Designing a minibinder against a DUF1971 domain-containing protein

The most distinctive residue at this site is an aspartate, the only acidic residue on the strands that form the middle of the target surface. Around it lie greasy and aromatic side chains, with small polar ones between them, and loops frame the edges. The target is a DUF1971 domain-containing protein from an unclassified Symbiopectobacterium, and the binder is a helical minibinder of 87 residues.

Target sequence: MMISIPENYIHKYASTFWSHDSLPELVLGIHASKPGVYGSLSVMQGAVSYQVFSAADAPMPDSETRIEAGAFWVMTPDQWQRIAPLTEDSYFMIDFFADPEVKLQGFGLNKVLNVVERGIE

Starting binder sequence: GLMERIKRRDEELVRQMESPEQILRYRAMLARLAKAVREAGLADPEEVLEIVFGDEEIYNFLSGGRFDEEQFRTVLERAMAIARRRQ

This is the structural model for those sequences.
Amino acid sequence: MMISIPENYIHKYASTFWSHDSLPELVLGIHASKPGVYGSLSVMQGAVSYQVFSAADAPMPDSETRIEAGAFWVMTPDQWQRIAPLTEDSYFMIDFFADPEVKLQGFGLNKVLNVVERGIE
Amino acid sequence: GLMERIKRRDEELVRQMESPEQILRYRAMLARLAKAVREAGLADPEEVLEIVFGDEEIYNFLSGGRFDEEQFRTVLERAMAIARRRQ
Repeated sequence: MMISIPENYIHKYASTFWSHDSLPELVLGIHASKPGVYGSLSVMQGAVSYQVFSAADAPMPDSETRIEAGAFWVMTPDQWQRIAPLTEDSYFMIDFFADPEVKLQGFGLNKVLNVVERGIE
Repeated sequence: GLMERIKRRDEELVRQMESPEQILRYRAMLARLAKAVREAGLADPEEVLEIVFGDEEIYNFLSGGRFDEEQFRTVLERAMAIARRRQ
């Protein structure tokens, strides 16, 4: 199976497992990874929706993909995205990858995601 | 706690993998194993081994010569922890 993450990229961070009730607010909203950072959403139980938006303030997604348990979905850099649990038993996690030369600093998700702390407008 | 220690051992295992593709295939295999454990209602590690040997995709991934005994045990424990969630 071929994946879109460059083969020489290395693992930079793994989230904990998240459920319907344990998603951090940053992931519930529209967000983007830091430049050059790929993610991979792995679903362990239930199902999850991966949504892509044209902008951080877009009112509706451009696309939505259902990912079932046992599957993964590559999250390319430079996309506005959101993850939504679709079932009460949803259980999933994200791995993050980047070029070995990239140094990522910070704690937790702030290491790999851009924080949208200010409202638009 | 116990879940954090299993997660840490999992992270150590992932650091030894050679490519993003290997890591993602590992995650998919882990989900497949955990689903089988949950559906069987098993709690005994020896019974989980029977699931591994009975599933060609799981067995082929694990038998590819990349896991020593401790790493294999980590995989089984991680899958069982996932399977026991919400019990």

The aspartate is D95 of the target. In the starting design, binder helix 2 lay across the strands. R27 formed a salt bridge with D95 and rested against S42, M44 and M93. P20, I23 and L24 covered a greasy patch centred on target F97, with L24 also reaching F72. Helix 5 touched a second area through R78, I82 and R85, near target F17, Q45 and Y91. Every verdict below, like every structure, comes from scoring computed models of the complex; nothing was measured in a laboratory.

The first candidate combined three mutations, E21Y, I23K and R85E. The modelled interface deteriorated sharply, and the best design so far stayed as it was. E21 had touched target I3, I23 had sat against H11 and F97, and R85 had hydrogen-bonded to Q45 and to the backbone of D89 and S90. The new model was too uncertain to read contacts from. R85E put an acid close to target D89, which may have repelled it, but the three changes cannot be separated.

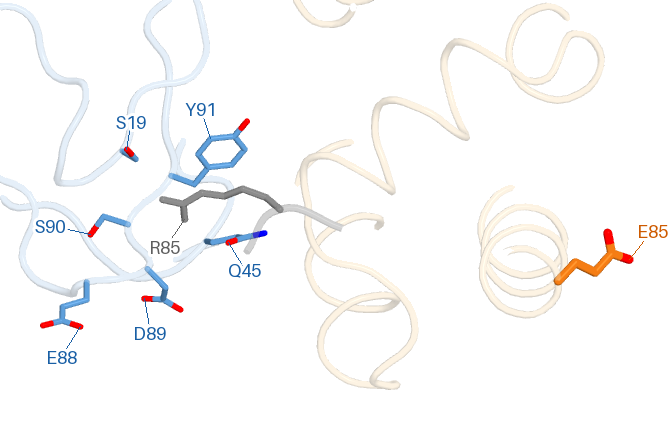
The mutation R85E near target Q45, D89 and Y91, drawn on the earlier design's pose, with the old side chain gray, the new one orange and the target blue. The close-ups each come from a single predicted structure, whose polar contacts are dashed; the text goes by what most predictions agree on, which may be fewer bonds.

The next candidate carried A28L, in the middle of helix 2. The modelled interface held level, so the mutation was not kept. A28 had only grazed target G70 and F72, while L28 settled against F72. The larger greasy side chain probably suited that aromatic ring, yet the extra contact brought no predicted gain.

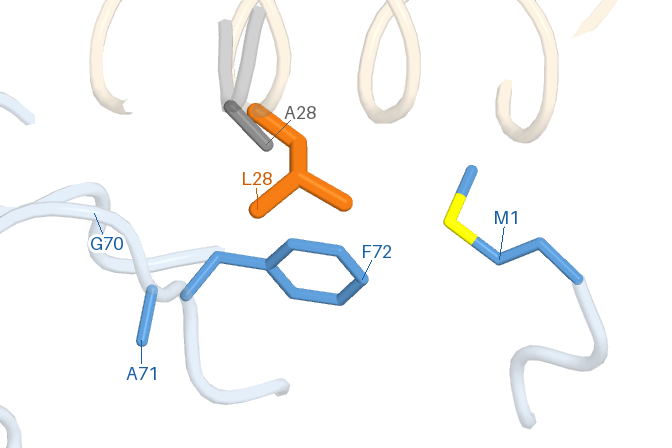
The mutation A28L beside target G70, A71 and F72.

R27Q came next, replacing the arginine that faced D95. The modelled interface deteriorated sharply, and R27 was retained. Glutamine is polar but uncharged, so it could not form the salt bridge with D95. That loss is the likely reason, although the model gave no dependable contacts for Q27.

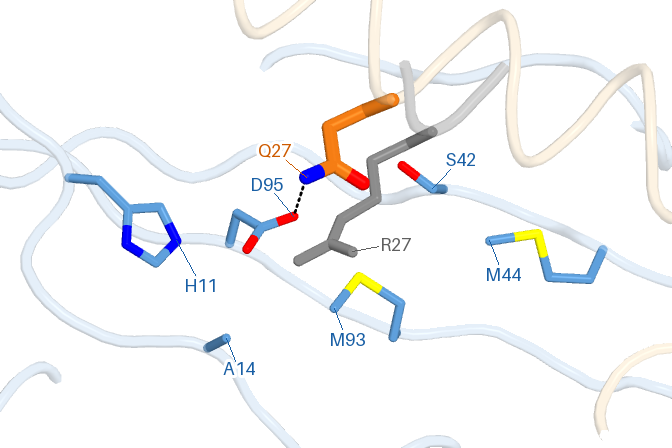
The mutation R27Q beside target S42, M44, M93 and D95.

Another candidate joined P20L, I23Y and R27Y, all on helix 2. It too fared far worse in the modelling and was dropped. P20 had touched I5, E7, Y9 and F97, I23 had touched H11 and F97, and R27 had paired with D95. No trustworthy arrangement emerged for the new side chains. Tyrosine carries no positive charge to offer D95, which may have contributed, but the blame cannot be divided among the three.

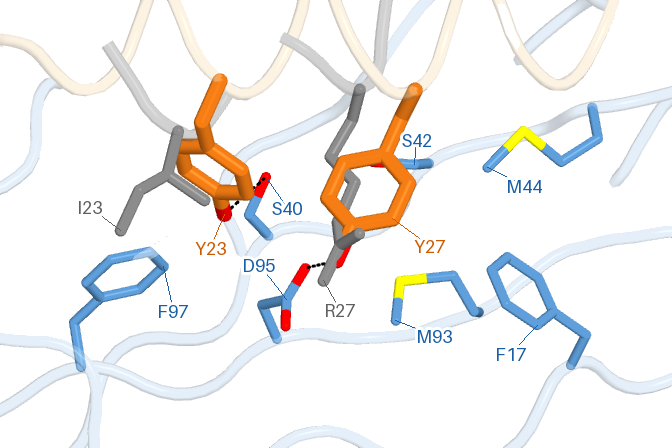
The mutations R27Y and I23Y near target M44, M93, D95 and F97.

In L24W, a leucine on helix 2 became a much larger tryptophan. The modelled interface deteriorated, though less severely than in the candidates that collapsed, and L24 stayed. The leucine had touched I3, S40, F72 and F97; the tryptophan kept only F72, and neighbouring E21 also lost I3. The bulky ring was probably too large for the space the leucine had filled.

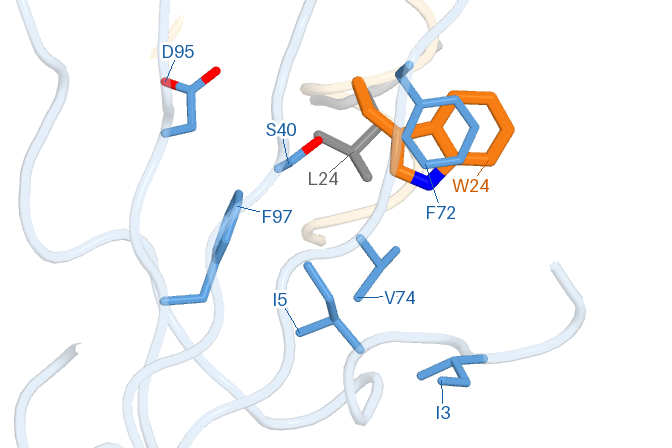
The mutation L24W near target I3, S40, F72 and F97.

R27M then swapped the arginine for a long, flexible, greasy side chain. The modelled interface deteriorated sharply, and the arginine was kept. Methionine might be expected to suit target M44 and M93, but it has no charge for D95. As with R27Q, the missing charge is the simplest inference, since no reliable contacts could be read.

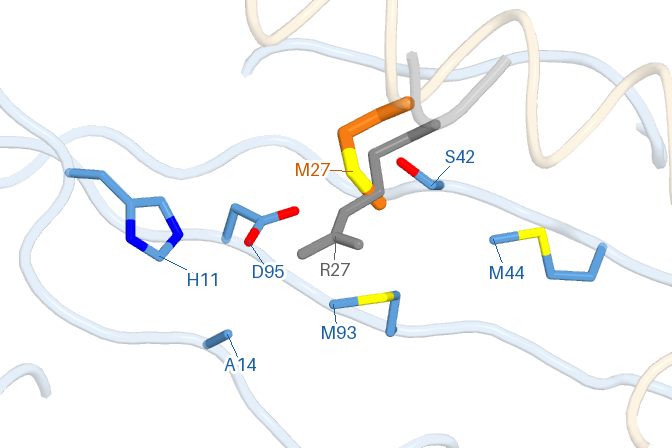
The mutation R27M beside target S42, M44, M93 and D95.

I23E placed an acid where isoleucine had rested on H11 and F97. Again the modelled interface deteriorated sharply, and I23 remained. The model lost its certainty, so the new contacts are unknown. A charged side chain is likely a poor match for the greasy ring of F97.

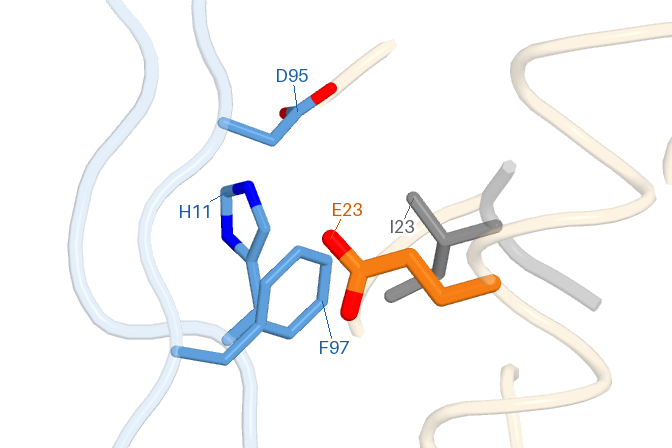
The mutation I23E near target H11, D95 and F97, drawn on the earlier design's pose.

The following candidate combined P20E, L24V and R25V. The modelled interface deteriorated sharply, and none of the three was carried forward. P20 had touched I5, E7, Y9 and F97, L24 had covered F72 and F97 among others, and R25 had hydrogen-bonded to the backbone of M1. P20E set an acid near target E7, so repulsion may have played a part, but no single mutation can be held responsible.

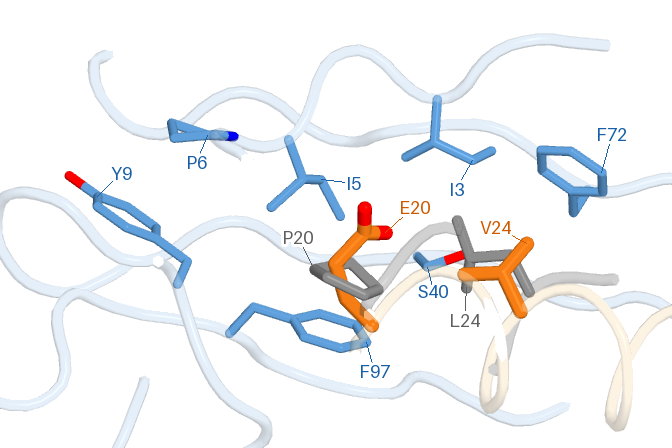
The mutations P20E and L24V near target I5, Y9, F72 and F97.

E21R, A83P and R86Y were tried together, the first on helix 2 and the others on helix 5. The modelled interface came out essentially unchanged, and the best design so far stood. None of the new side chains held a lasting contact with the target. The pose moved: M3 reached F17 and K7 hydrogen-bonded to the backbone of S15, while P20 lost E7, L24 lost S40 and A31 lost M44. These gains and losses may roughly have cancelled.

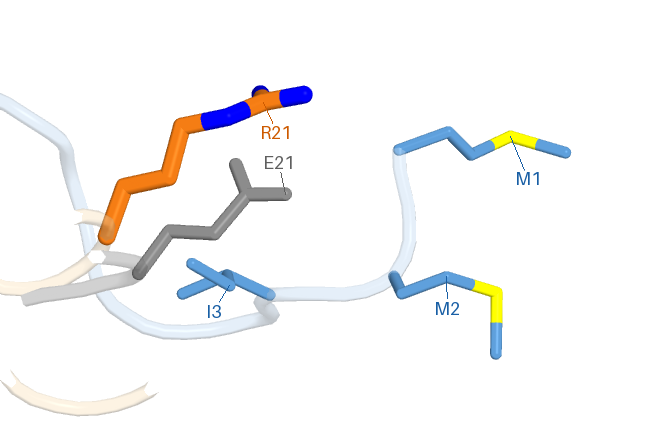
The mutation E21R near target M1, M2 and I3.

R78A trimmed an arginine on helix 5 that had lain against target F17. The modelled interface neither improved nor deteriorated noticeably, and R78 was left in place. A78 was too short to hold F17, but M3 on helix 1 now touched that ring. E21 and L24 both lost I3. The arginine's contact with F17 was apparently replaceable.

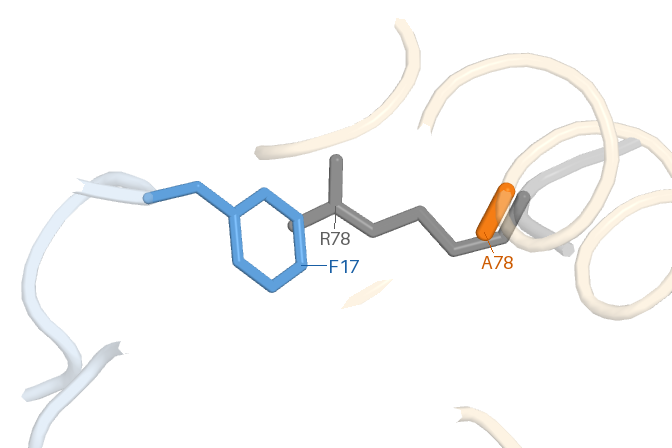
The mutation R78A at target F17.

R27L tested a shorter greasy side chain opposite D95. The modelled interface deteriorated sharply, so the arginine was kept once more. This time contacts could be read: L27 touched D95 but lost S42, M44 and M93, and the pose shifted. L24 exchanged I3 and S40 for I5, while A34 gained M44 and K35 gained G70. Touching D95 was evidently not enough, which fits the idea that the acid needs a positive charge.

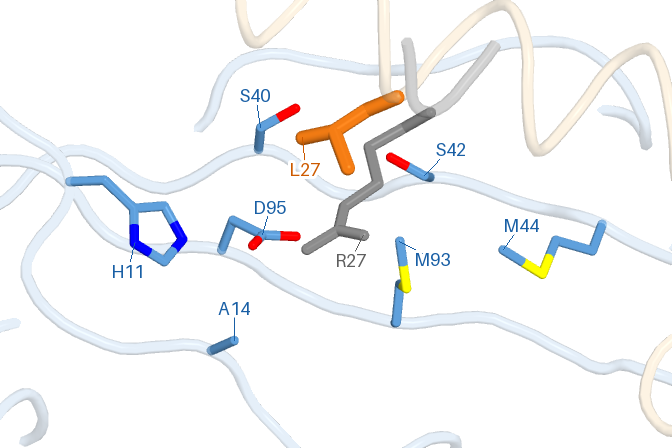
The mutation R27L near target S42, M44, M93 and D95.

R85T replaced a long charged side chain on helix 5 with a short polar one. The modelled interface improved, and R85T was carried into the new best design so far. This is surprising on contacts alone: R85 had hydrogen-bonded to Q45 and to the backbone of D89 and S90, and had touched Y91, whereas T85 held nothing steadily. The pose shifted, so that K7 hydrogen-bonded to the backbone of A14, R27 lay closer along D95 and A34 met M44. E21 and L24 let go of I3, and L24 of S40. The contacts do not fully explain the gain.

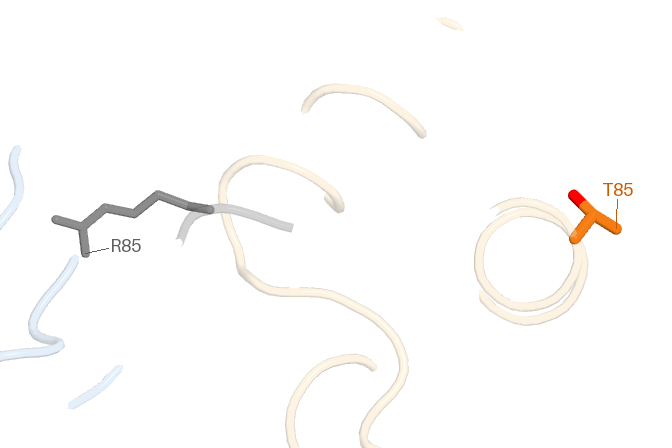
The mutation R85T, with the old binder laid onto the new pose and no target residue close enough to draw.

M3Y, R27Y and P45L were then introduced together. The modelled interface deteriorated sharply, and all three were discarded. M3 had touched F17, R27 had held M93 and D95, and P45 on helix 3 had touched Q45 and Y91. The new contacts could not be trusted. Losing the charge opposite D95 may again have hurt, though the other two mutations may share the cause.

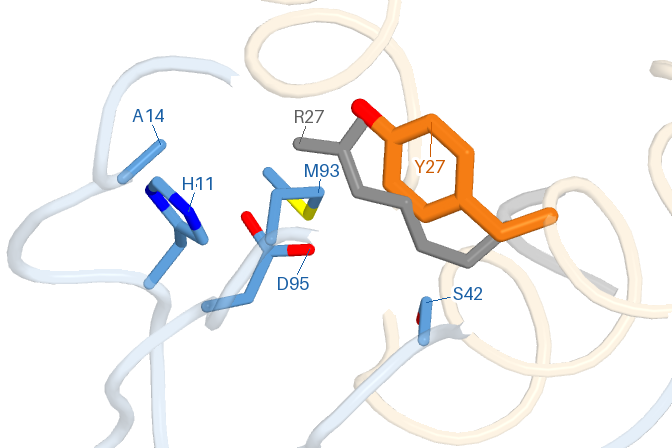
The mutation R27Y near target H11, S42, M93 and D95.

A28L was tried again, now on the improved design. The modelled interface deteriorated sharply, in contrast to the level result on the starting design, and A28 stayed. L28 touched G70 and A71 instead of F72, and the pose shifted. R27 lost its packing against D95, A31 lost G70 and A34 lost M44, while L24 regained I3 and S40 and R78 regained F17. The larger side chain probably no longer had room in the new pose.

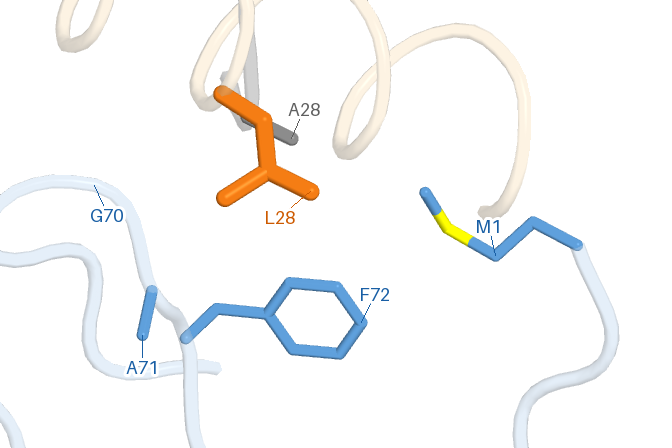
The mutation A28L on the improved design, beside target G70, A71 and F72.

D44G altered a loop residue that made no steady contact with the target. Even so, the modelled interface deteriorated sharply, and D44 was kept. The pose shifted: R27 lost its packing against D95, A34 lost M44 and K35 lost A69, while E21 and L24 returned to I3 and L24 to S40. Glycine is unusually flexible, so it may have loosened the loop; the contacts show the shift but not its cause.

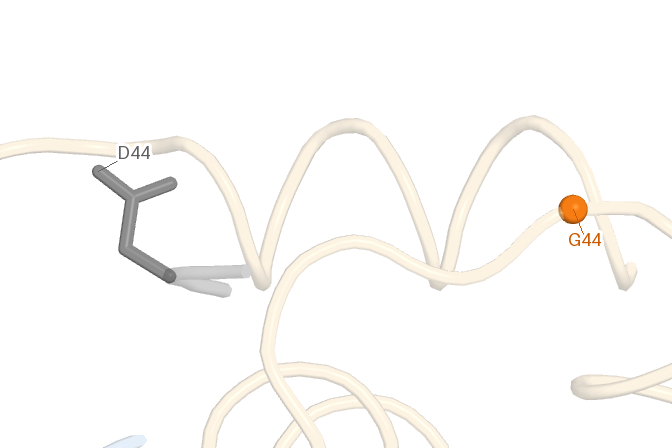
The mutation D44G, with the old binder laid onto the new pose and no target residue close enough to draw.

I6L, R38K and P45A arrived together, on helices 1, 2 and 3. The modelled interface improved, and all three joined R85T in the best design so far. L6 settled against F17, which I6 had only brushed. K38 stayed beside Q45 but gave up the arginine's hydrogen bond. A45 kept Q45 and Y91, added M44, and hydrogen-bonded to Q45 through its backbone, something alanine allows more readily than proline. Nearby, M3 gained T16, D10 gained F17 and E46 gained Y91. Which of the three mutations mattered most is unknown.

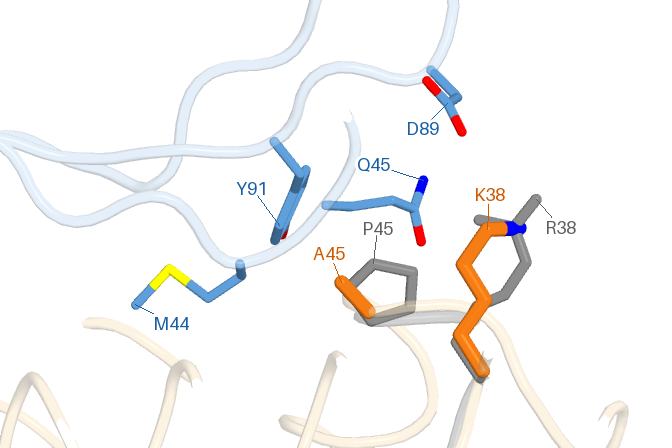
The mutations P45A and R38K near target M44, Q45, D89 and Y91.

D10R reversed the charge of a helix 1 residue lying against F17. The modelled interface deteriorated sharply, and D10 was retained. R10 still touched F17, but M3 lost both T16 and F17, and F53 lost F17. The longer arginine may have crowded its neighbours away from the ring.

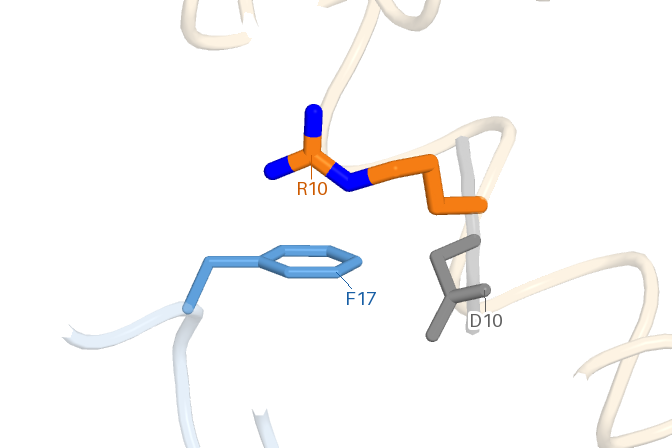
The mutation D10R at target F17.

R27L, A28R and A34Y made up another helix 2 candidate. The modelled interface deteriorated sharply, and none was kept. R27 had held D95, A28 had rested on F72 and A34 on M44; afterwards no contacts could be read with confidence. R27L had already failed alone in an earlier design, so the lost charge probably contributed, but the two larger side chains may have done harm as well.

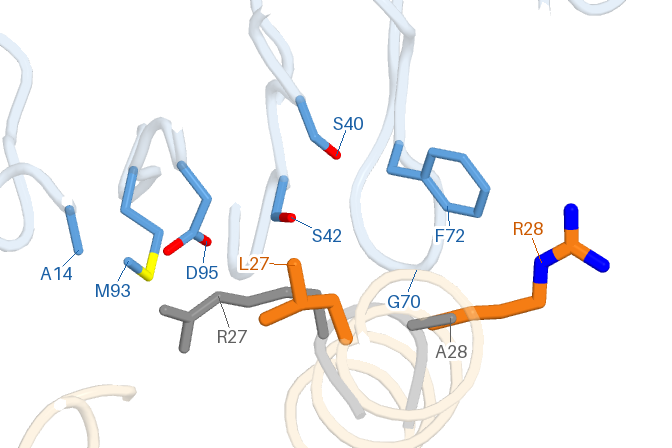
The mutations R27L and A28R near target S42, F72, M93 and D95.

D44S returned to the loop with a small polar residue. The modelled interface was about as good as before, and D44 stayed. Both the aspartate and the serine only skimmed Q45, so there was little contact to gain or lose. Serine is less flexible than glycine, which may be why it was tolerated better than D44G.

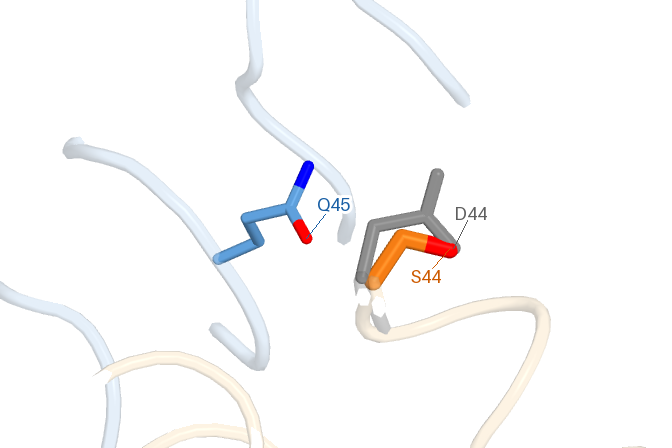
The mutation D44S near target Q45.

The best design overall therefore carried I6L, R38K, P45A and R85T, and its modelled interface was far better than that of the start.

Final binder sequence: GLMERLKRRDEELVRQMESPEQILRYRAMLARLAKAVKEAGLADAEEVLEIVFGDEEIYNFLSGGRFDEEQFRTVLERAMAIARTRQ

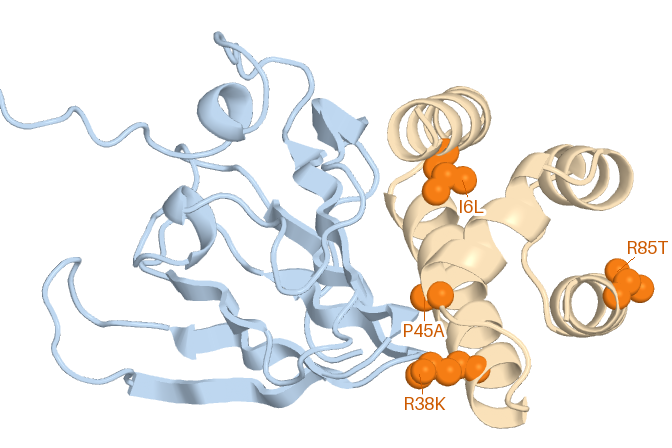
The whole final complex, with the target pale blue, the binder pale orange and the side chains that differ from the start shown as orange spheres.

What does this target want from a binder? Above all, the predictions favor a positive charge opposite D95. Glutamine, methionine and leucine each failed alone at position 27, and every combination that removed the arginine failed too. Lysine was never tried there, so whether it would serve is open.

Next to that charge, the predictions favor greasy side chains over F97 and F72. I23 and L24 do this work, with P20 touching I5, E7, Y9 and F97. An acid at 23 was harmful, and tryptophan at 24 was too. Changes at P20 came only in failed combinations, so its own importance is likely but unproven.

Along the middle of helix 2, small residues let the backbone lie close to the strands: A28 at F72, A31 at M44 and G70, and A34 at M44. Leucine at 28 was neutral in one pose and harmful in another, so extra bulk there is a risk that depends on the pose.

F17 favors a cluster of mostly greasy side chains, M3, L6, L49 and F53, with D10 alongside; arginine at 10 disturbed it. Around Q45 and Y91, the final model relies on A45, E46 and K38, but the mutations there came as a group. At position 85, the short threonine was favored over the arginine despite fewer direct contacts. Finally, the loop at D44 accepted serine but not glycine, a reminder that a residue with little contact can still affect how the whole binder sits.